Side-chain changes in a minibinder for a SpoIIAA-like protein

The target was a SpoIIAA-like protein from Propionibacterium's namesake-sounding but distinct genus Propionivibrio, possibly one domain of a longer chain. Its binding site was mostly helical, with a nonpolar patch bordered by charged and polar side chains.

Target sequence: MSYEITWESRGVFKKLSGYVSADEYGQSVDVVQTDARFDELRYIIVDATGITGDDFTGEKLDEIACLKHVAHRSNTQCPVAYIVTSGRLARMIMQATLSIRKLMTIAIFPSVEDARHWFLALRHGTAHR

Starting 63-residue minibinder: MSKNQRILKFLDFLFEFFDEFDFDEKIRYRLFKRLYKLLNPRYKKEGEKEFEKWKKRRKRRKR

Modelled complex:
């Protein structure tokens, strides 16, 4: 089992671990985006720190990123945080998301804690006291 | 909205994306097939019809 999806009250936490193929990663993206709850999500965390092997390529990740952008047209209030400690994976994710960062709110962090602080900061910036 | 209706909606968005950006034909087909594969069998004919409609519209608008 290469991914585990946890539905939280306002978002999704997706943990990738062990050997993760691009097909399995793409399936995990499909599961979230085709769920009826997707339009009400207000964040997605993709924790890639548990990946020990993969068959990711730039082409495969580019295609998944394109389809992610397409689905997010139905929910424009859902930032995505990738949690990555591997330099190689960070570079691949940055490259694969380059064209869609102008269209979506995406960030990369070394820890889940950093991502959660970021989401809170985004919400406070739009929800004024 | 059902899962299949959501996927068909994403296909419409994908075709708009194809109209906005110049994708290689092989890449367009792969992206279409990826969404198409998520449809239940009884909805796959509708997905095929929408792709053929888009292709016909594109031909009529060519220069």
């Amino acid at each position: 089992m290469s991914y585990e999806i946890t539905w939280e009250s306002r978002g999704v936490f997706k943990k990738l671990s062990g050997y993760v193929s691009a097909d399995e990663y793409g399936q995990s993206v499909d599961v979230v985006q085709t769920d009826a709850r997707f339009d009400e999500l207000r964040y997605i965390i993709v924790d890639a720190t548990g990946i020990t092997g993969d068959d990711f390529t730039g082409e495969k990740l580019d295609e998944i990123a394109c389809l992610k952008h397409v689905a997010h047209r139905s929910n424009t209030q859902c930032p995505v945080a990738y949690i990555v400690t591997s330099g190689r994976l960070a570079r691949m994710i940055m490259q694969a998301t380059l064209s869609i960062r102008k269209l979506m709110t995406i960030a990369i962090f070394p820890s889940v804690e950093d991502a959660r602080h970021w989401f809170l900061a985004l919400r406070h910036g739009t929800a004024h006291r | 909205m059902s899962k299949n209706q959501r996927i068909l909606k994403f296909l419409d968005f994908l075709f708009e994306f194809f109209d906005e950006f110049d994708f290689d034909e092989k890449i367009r087909y792969r992206l279409f097939k990826r969404l198409y594969k998520l449809l239940n069998p009884r909805y796959k004919k509708e997905g095929e019809k929408e792709f053929e409609k888009w292709k016909k519209r594109r031909k009529r608008r060519k220069r």

Two binder helices covered the patch formed by target Cys66, Leu67, Val70 and Ala71. Around it lay the target's basic Arg73 and acidic Asp30, Asp39, Glu59, Asp62 and Glu63. All structures and binding effects were model predictions, and experiments might show otherwise. Each variant was made from, and compared with, the current lead, initially the starting design.

1. E16Y gave a poorer predicted binder. Glu16, on the binder's first helix, had formed a salt bridge with target Arg73, whereas the neutral tyrosine found no lasting partner. Arg73 also lost a salt bridge with binder Glu20 and a backbone hydrogen bond with binder Phe13.

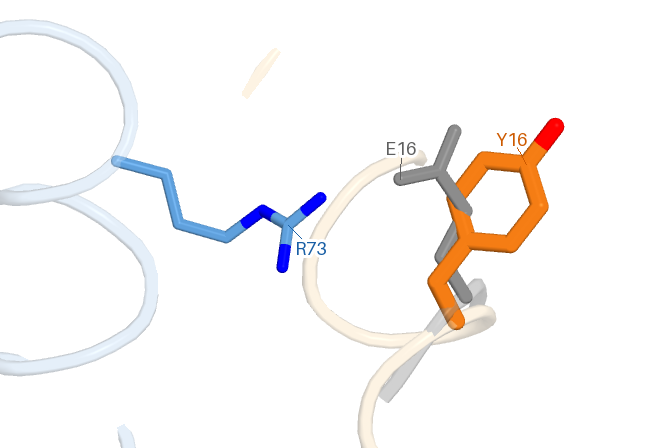
E16Y beside target Arg73, with the old side chain gray, the new one orange and the target residue blue. Dashes in these pictures mark polar contacts in a single prediction; the text follows the consensus of the predictions, so the two can differ.

2. L35D was predicted to be severely damaging. Leu35, on the binder's second helix, had rested against target Leu67, and the variant could not be placed reliably. A carboxylate probably paid a high price for shedding water beside that nonpolar residue.

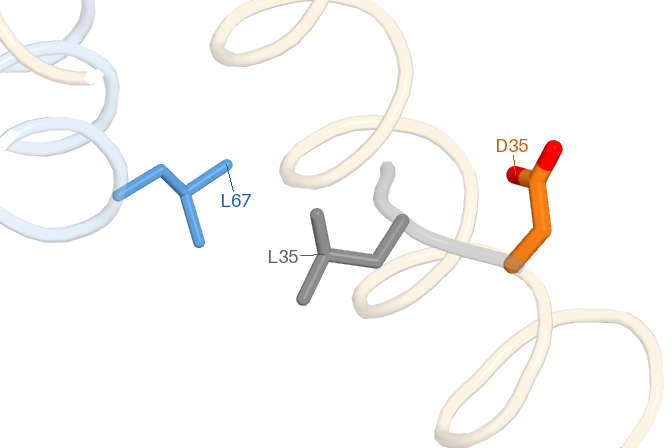
L35D and target Leu67, with the variant superimposed on the earlier pose.

3. With L31I and L38M, predicted binding was much weaker. Both second-helix positions kept their partners, while Ile31 added target Cys66 and Met38 added target Thr34. However, binder Phe17 left target Val70, and binder Glu20 lost its salt bridge. The new shapes may have disturbed the fit, but neither mutation could be blamed alone.

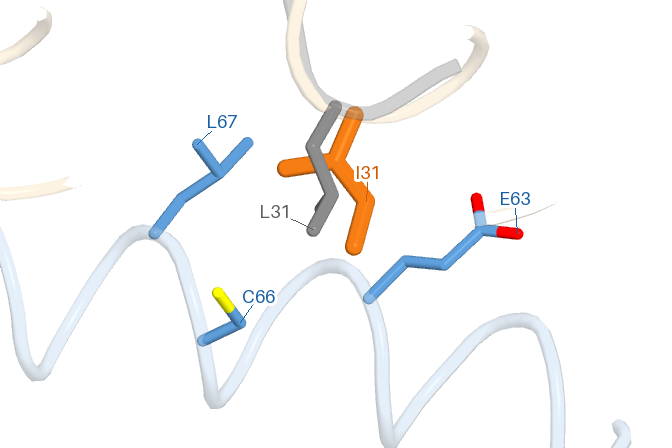
L31I with target Glu63, Cys66 and Leu67.

4. R34V produced a far poorer predicted binder. The long Arg34 side chain had stretched from the binder's second helix to target Leu67. Valine, probably too short, made no persistent contact, and the binder adopted a different pose.

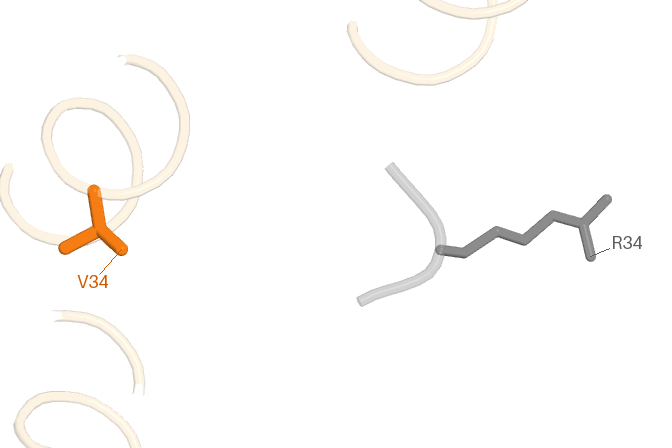
R34V, with the old binder superimposed on the new pose.

5. R30D greatly weakened predicted binding. Binder Arg30, also on the second helix, had paired with target Glu59 and Glu63. No dependable pose emerged for the variant, plausibly because two attractions had become repulsions.

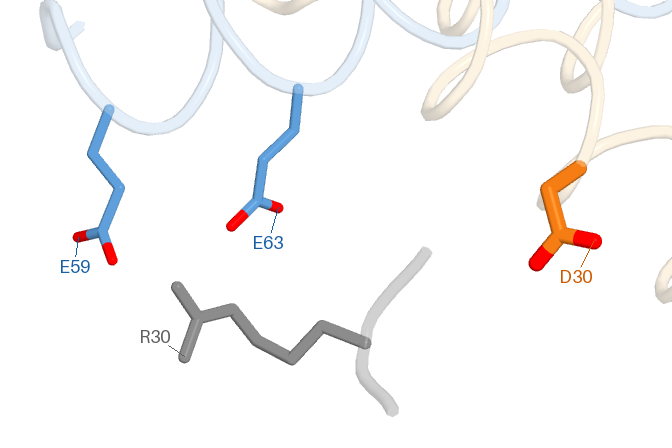
R30D overlaid on the earlier pose, with target Glu59 and Glu63.

6. E16D was predicted to be advantageous, and the variant became the current lead. Aspartate kept the negative charge on a shorter side chain, but only grazed target Arg73 where glutamate had formed a salt bridge. Binder Phe13 also lost its backbone hydrogen bond to that arginine. These contacts did not explain the gain.

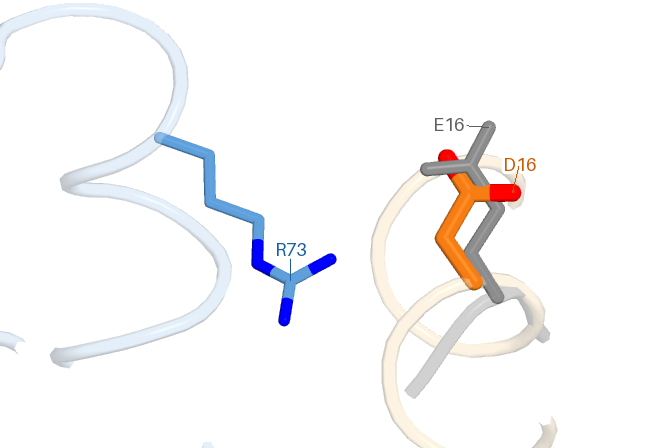
E16D next to target Arg73.

7. Combining F17M with L31I made predicted binding much weaker. On the binder's first helix, Met17 retained target Cys66, His69 and Val70 but lost Arg73, while Ile31 on the second kept leucine's partners. Loss of the flat ring could have mattered, as could isoleucine's branching near the backbone, a feature shared with variant 3.

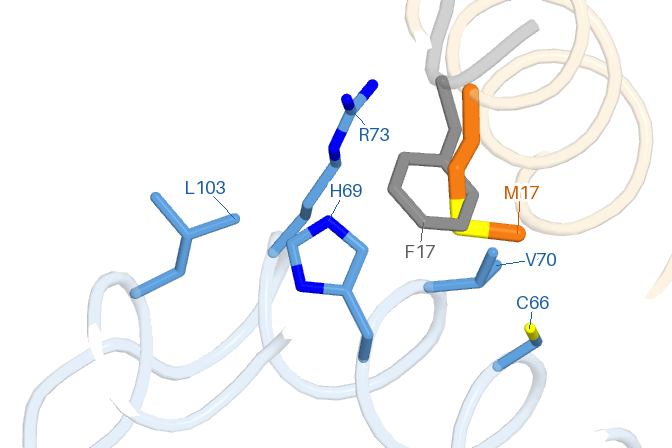
F17M among target Cys66, His69, Val70, Arg73 and Leu103.

8. The pair R6E and F10L was predicted to be highly damaging. On the binder's first helix, Arg6 had touched target Thr34 and paired with Asp39, while Phe10 had lain against target Gln33 and Ala71. The variant had no reliable pose, perhaps because of the charge reversal, the lost ring or both.

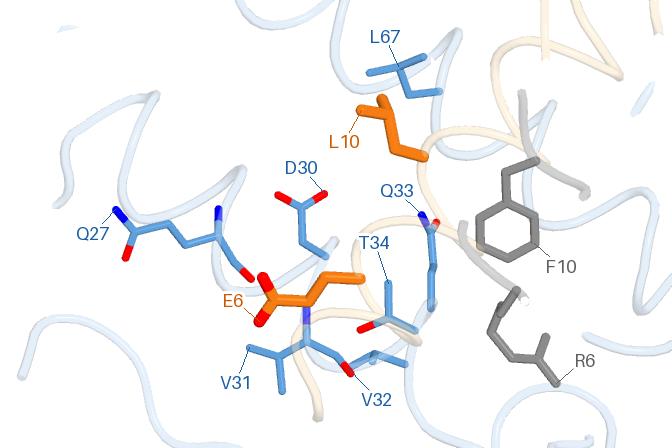
R6E and F10L overlaid on the earlier pose, near target residues including Asp30, Gln33, Thr34 and Leu67.

9. K9S yielded a much poorer predicted binder. In the current lead, Lys9 on the first helix formed a salt bridge with target Asp39. With the short, neutral serine, the binder's placement became uncertain, suggesting that positive charge helped anchor this edge.

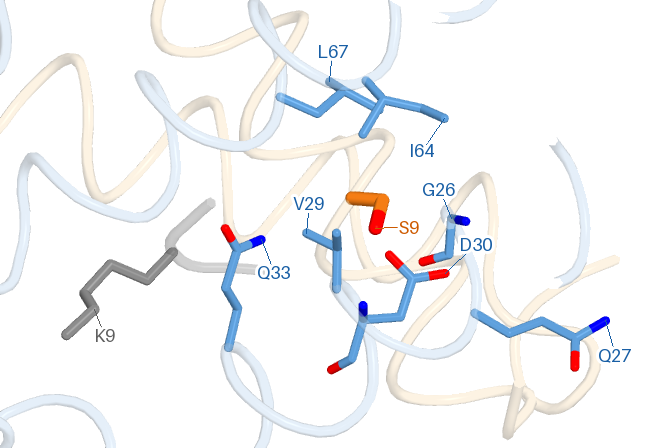
K9S overlaid on the earlier pose, with target residues including Asp30, Gln33, Ile64 and Leu67.

10. After F13W, predicted binding was weaker. The larger ring on the binder's first helix kept target Arg73 and Ser74 and added Val70. Binder Leu14 gained target Leu67 and binder Asp16 paired with Arg73, but binder Phe21 lost target Leu103. These changes, mostly gains, offered no clear explanation.

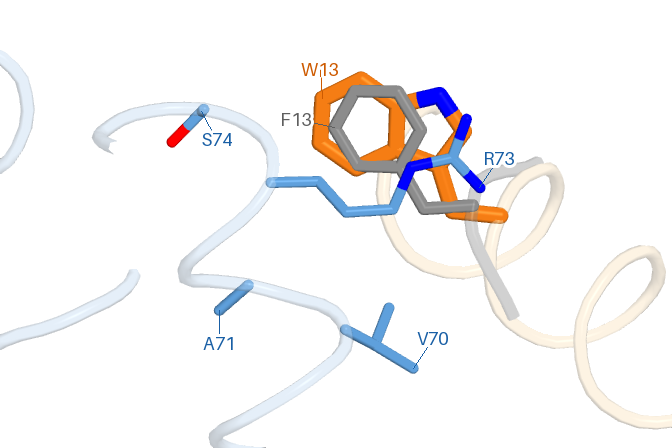
F13W with target Val70, Ala71, Arg73 and Ser74.

11. R34L was predicted to be very damaging. Binder Arg34 had leaned on target Leu67, yet the nonpolar leucine left the complex without a trustworthy pose. Together with R34V, this suggested a need for arginine's length, its charge or both.

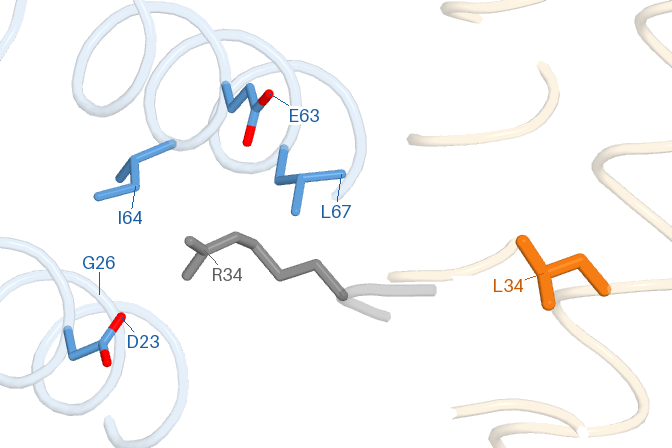
R34L overlaid on the earlier pose, with target Asp23, Gly26, Glu63, Ile64 and Leu67.

12. K9R with L14A gave a far poorer predicted binder. On the first helix, Lys9 had paired with target Asp39 and Leu14 had covered target Val70; the variant could not be positioned with confidence. Since arginine preserved the charge, lost nonpolar bulk was a plausible cause, although neither mutation was tested alone.

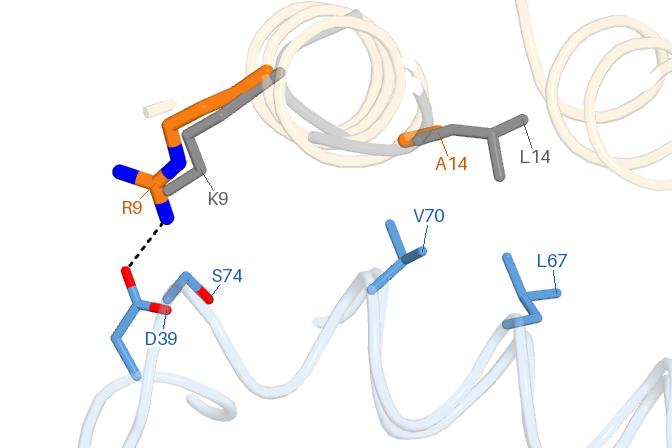
L14A and K9R with target Asp39, Leu67, Val70 and Ser74.

13. E20K and L38R together sharply weakened predicted binding. Binder Glu20 had bridged to target Arg73, and binder Leu38 had rested against target Asp30. No convincing pose remained. Lysine may have repelled Arg73, or arginine may have fitted poorly at position 38 despite the nearby acid.

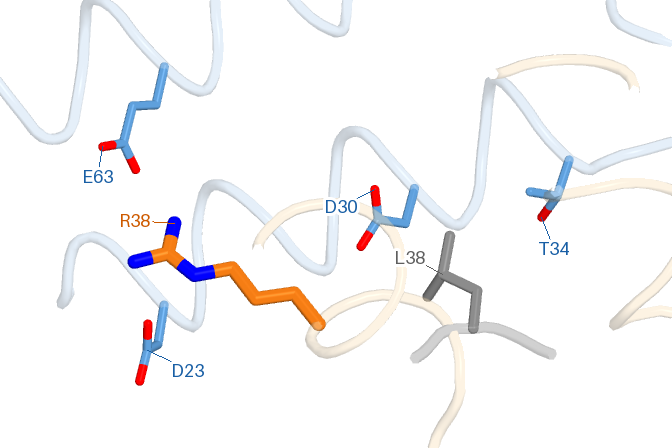
L38R overlaid on the earlier pose, with target Asp23, Asp30, Thr34 and Glu63.

14. F10Y plus I27K made a better predicted binder, and both mutations joined E16D in the current lead. Tyr10 kept the ring contacts with target Gln33 and Ala71 and added a hydrogen bond to the Gln33 backbone. On the second helix, Lys27 formed a salt bridge with target Asp62, where isoleucine had lacked a regular partner. Binder Arg34 also paired with target Glu63, and binder Lys9 hydrogen-bonded to target Ser74. Either mutation, or both, could have supplied the benefit.

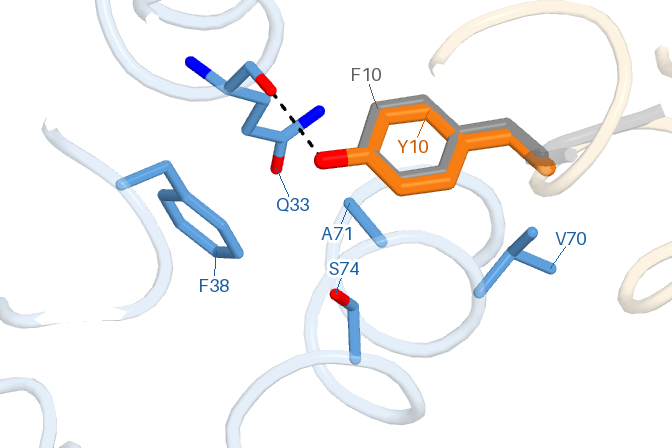
F10Y with target Gln33, Phe38, Val70, Ala71 and Ser74.

15. Y10F with F17Y was predicted to be damaging. Removing the hydroxyl at binder position 10 removed the hydrogen bond to target Gln33. Tyr17 stayed against target Cys66, His69 and Val70 but lost Arg73 and Leu103. The result fitted a useful role for Tyr10 without isolating it.

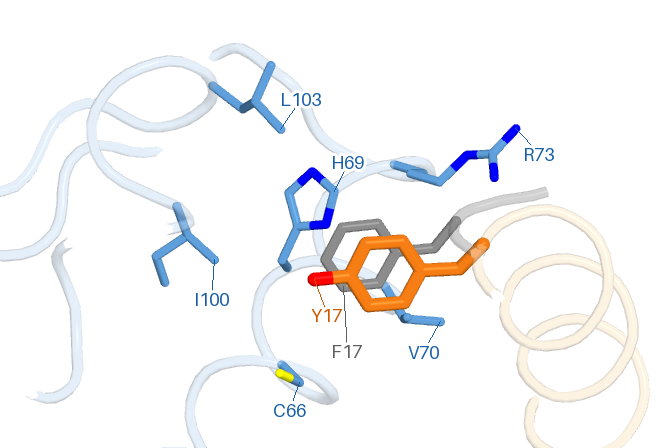
F17Y among target Cys66, His69, Val70, Arg73, Ile100 and Leu103.

16. Predicted binding was weaker with F13S and L38Y. Binder Phe13 had lain across target Arg73 and Ser74, whereas serine merely brushed Val70 and Arg73. Binder Tyr38 kept the contact with target Asp30 and added a hydrogen bond to it, a gain that the missing ring at position 13 may have outweighed.

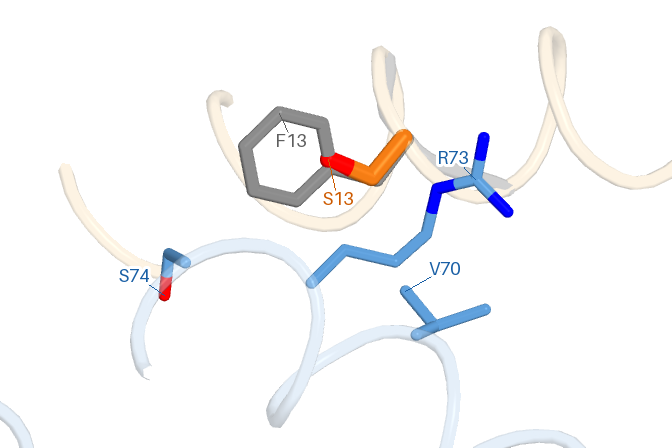
F13S beside target Val70, Arg73 and Ser74.

17. L38F was predicted to be tolerated, with little change, and was not carried forward. Phenylalanine met target Asp30 as leucine had, although binder Lys9 lost its hydrogen bond to target Ser74. The position apparently had room for a ring but gained nothing from it.

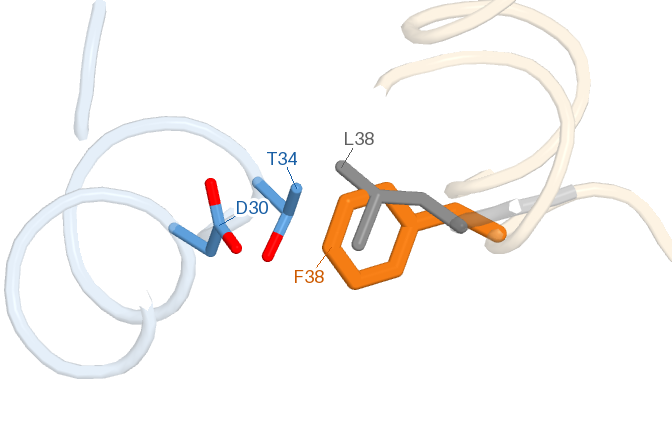
L38F near target Asp30 and Thr34.

18. With F13W and N40S, predicted binding was stronger, and this variant became the current lead. Trp13 again added target Val70 to Arg73 and Ser74, and binder Leu14 gained target Leu67. Binder Asp16 replaced Glu20 as the salt-bridge partner of target Arg73. Position 40, in a binder loop, had no sustained target contact before or after. Because F13W alone had been unfavorable in variant 10, the gain might have reflected N40S, the presence of Tyr10 and Lys27, or a combination.

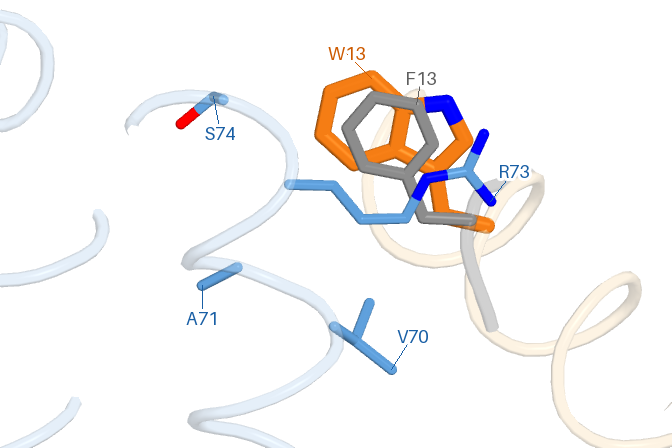
F13W against target Val70, Ala71, Arg73 and Ser74.

19. F17R was predicted to be strongly damaging. Binder Phe17 had covered target Cys66, His69 and Val70, whereas arginine brought a positive charge close to target Arg73. Binder Leu14 lost its nonpolar contacts and binder Asp16 its salt bridge. Repulsion and lost packing probably both contributed.

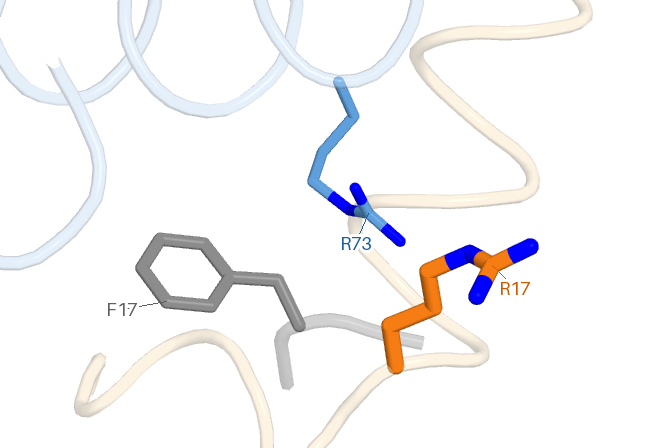
F17R and target Arg73, with the old binder superimposed on the new pose.

The best design was variant 18, a far better predicted binder than the starting design, with a confidently modelled interface. It carried F10Y, F13W, E16D, I27K and N40S.

Final sequence: MSKNQRILKYLDWLFDFFDEFDFDEKKRYRLFKRLYKLLSPRYKKEGEKEFEKWKKRRKRRKR

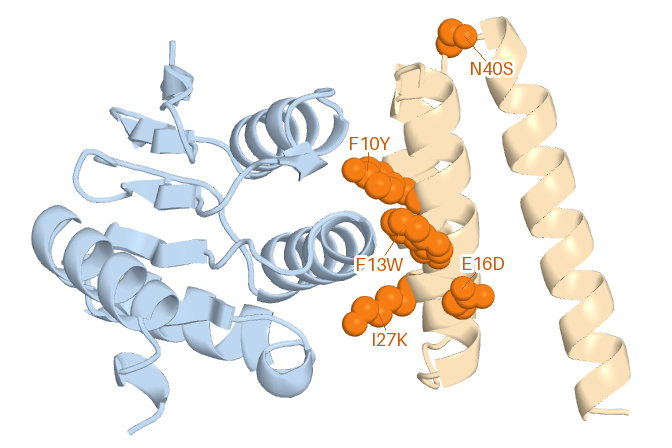
The final complex, with the target pale blue, the binder pale orange and side chains that differed from the start as orange spheres.

Overall, the predictions favored substantial nonpolar side chains over the target's central patch: binder Leu14, Leu31 and Leu35 around target Leu67, and aromatic rings at binder positions 10, 13 and 17. Tyr10 offered an extra hydrogen bond, the value of Trp13 appeared to depend on other positions, and every variant replacing Phe17 fared worse. Binder position 38 accepted leucine or phenylalanine.

At the rim, they favored complementary charges: binder Arg6 and Lys9 near target Asp39; binder Lys27, Arg30 and Arg34 along target Glu59, Asp62 and Glu63; and an acid, preferably aspartate, at binder position 16 facing target Arg73. They argued against charged residues at binder positions 17 and 35, charge reversals at the rim, shorter nonpolar replacements for Arg34, and treating extra contacts alone as a sign of improvement.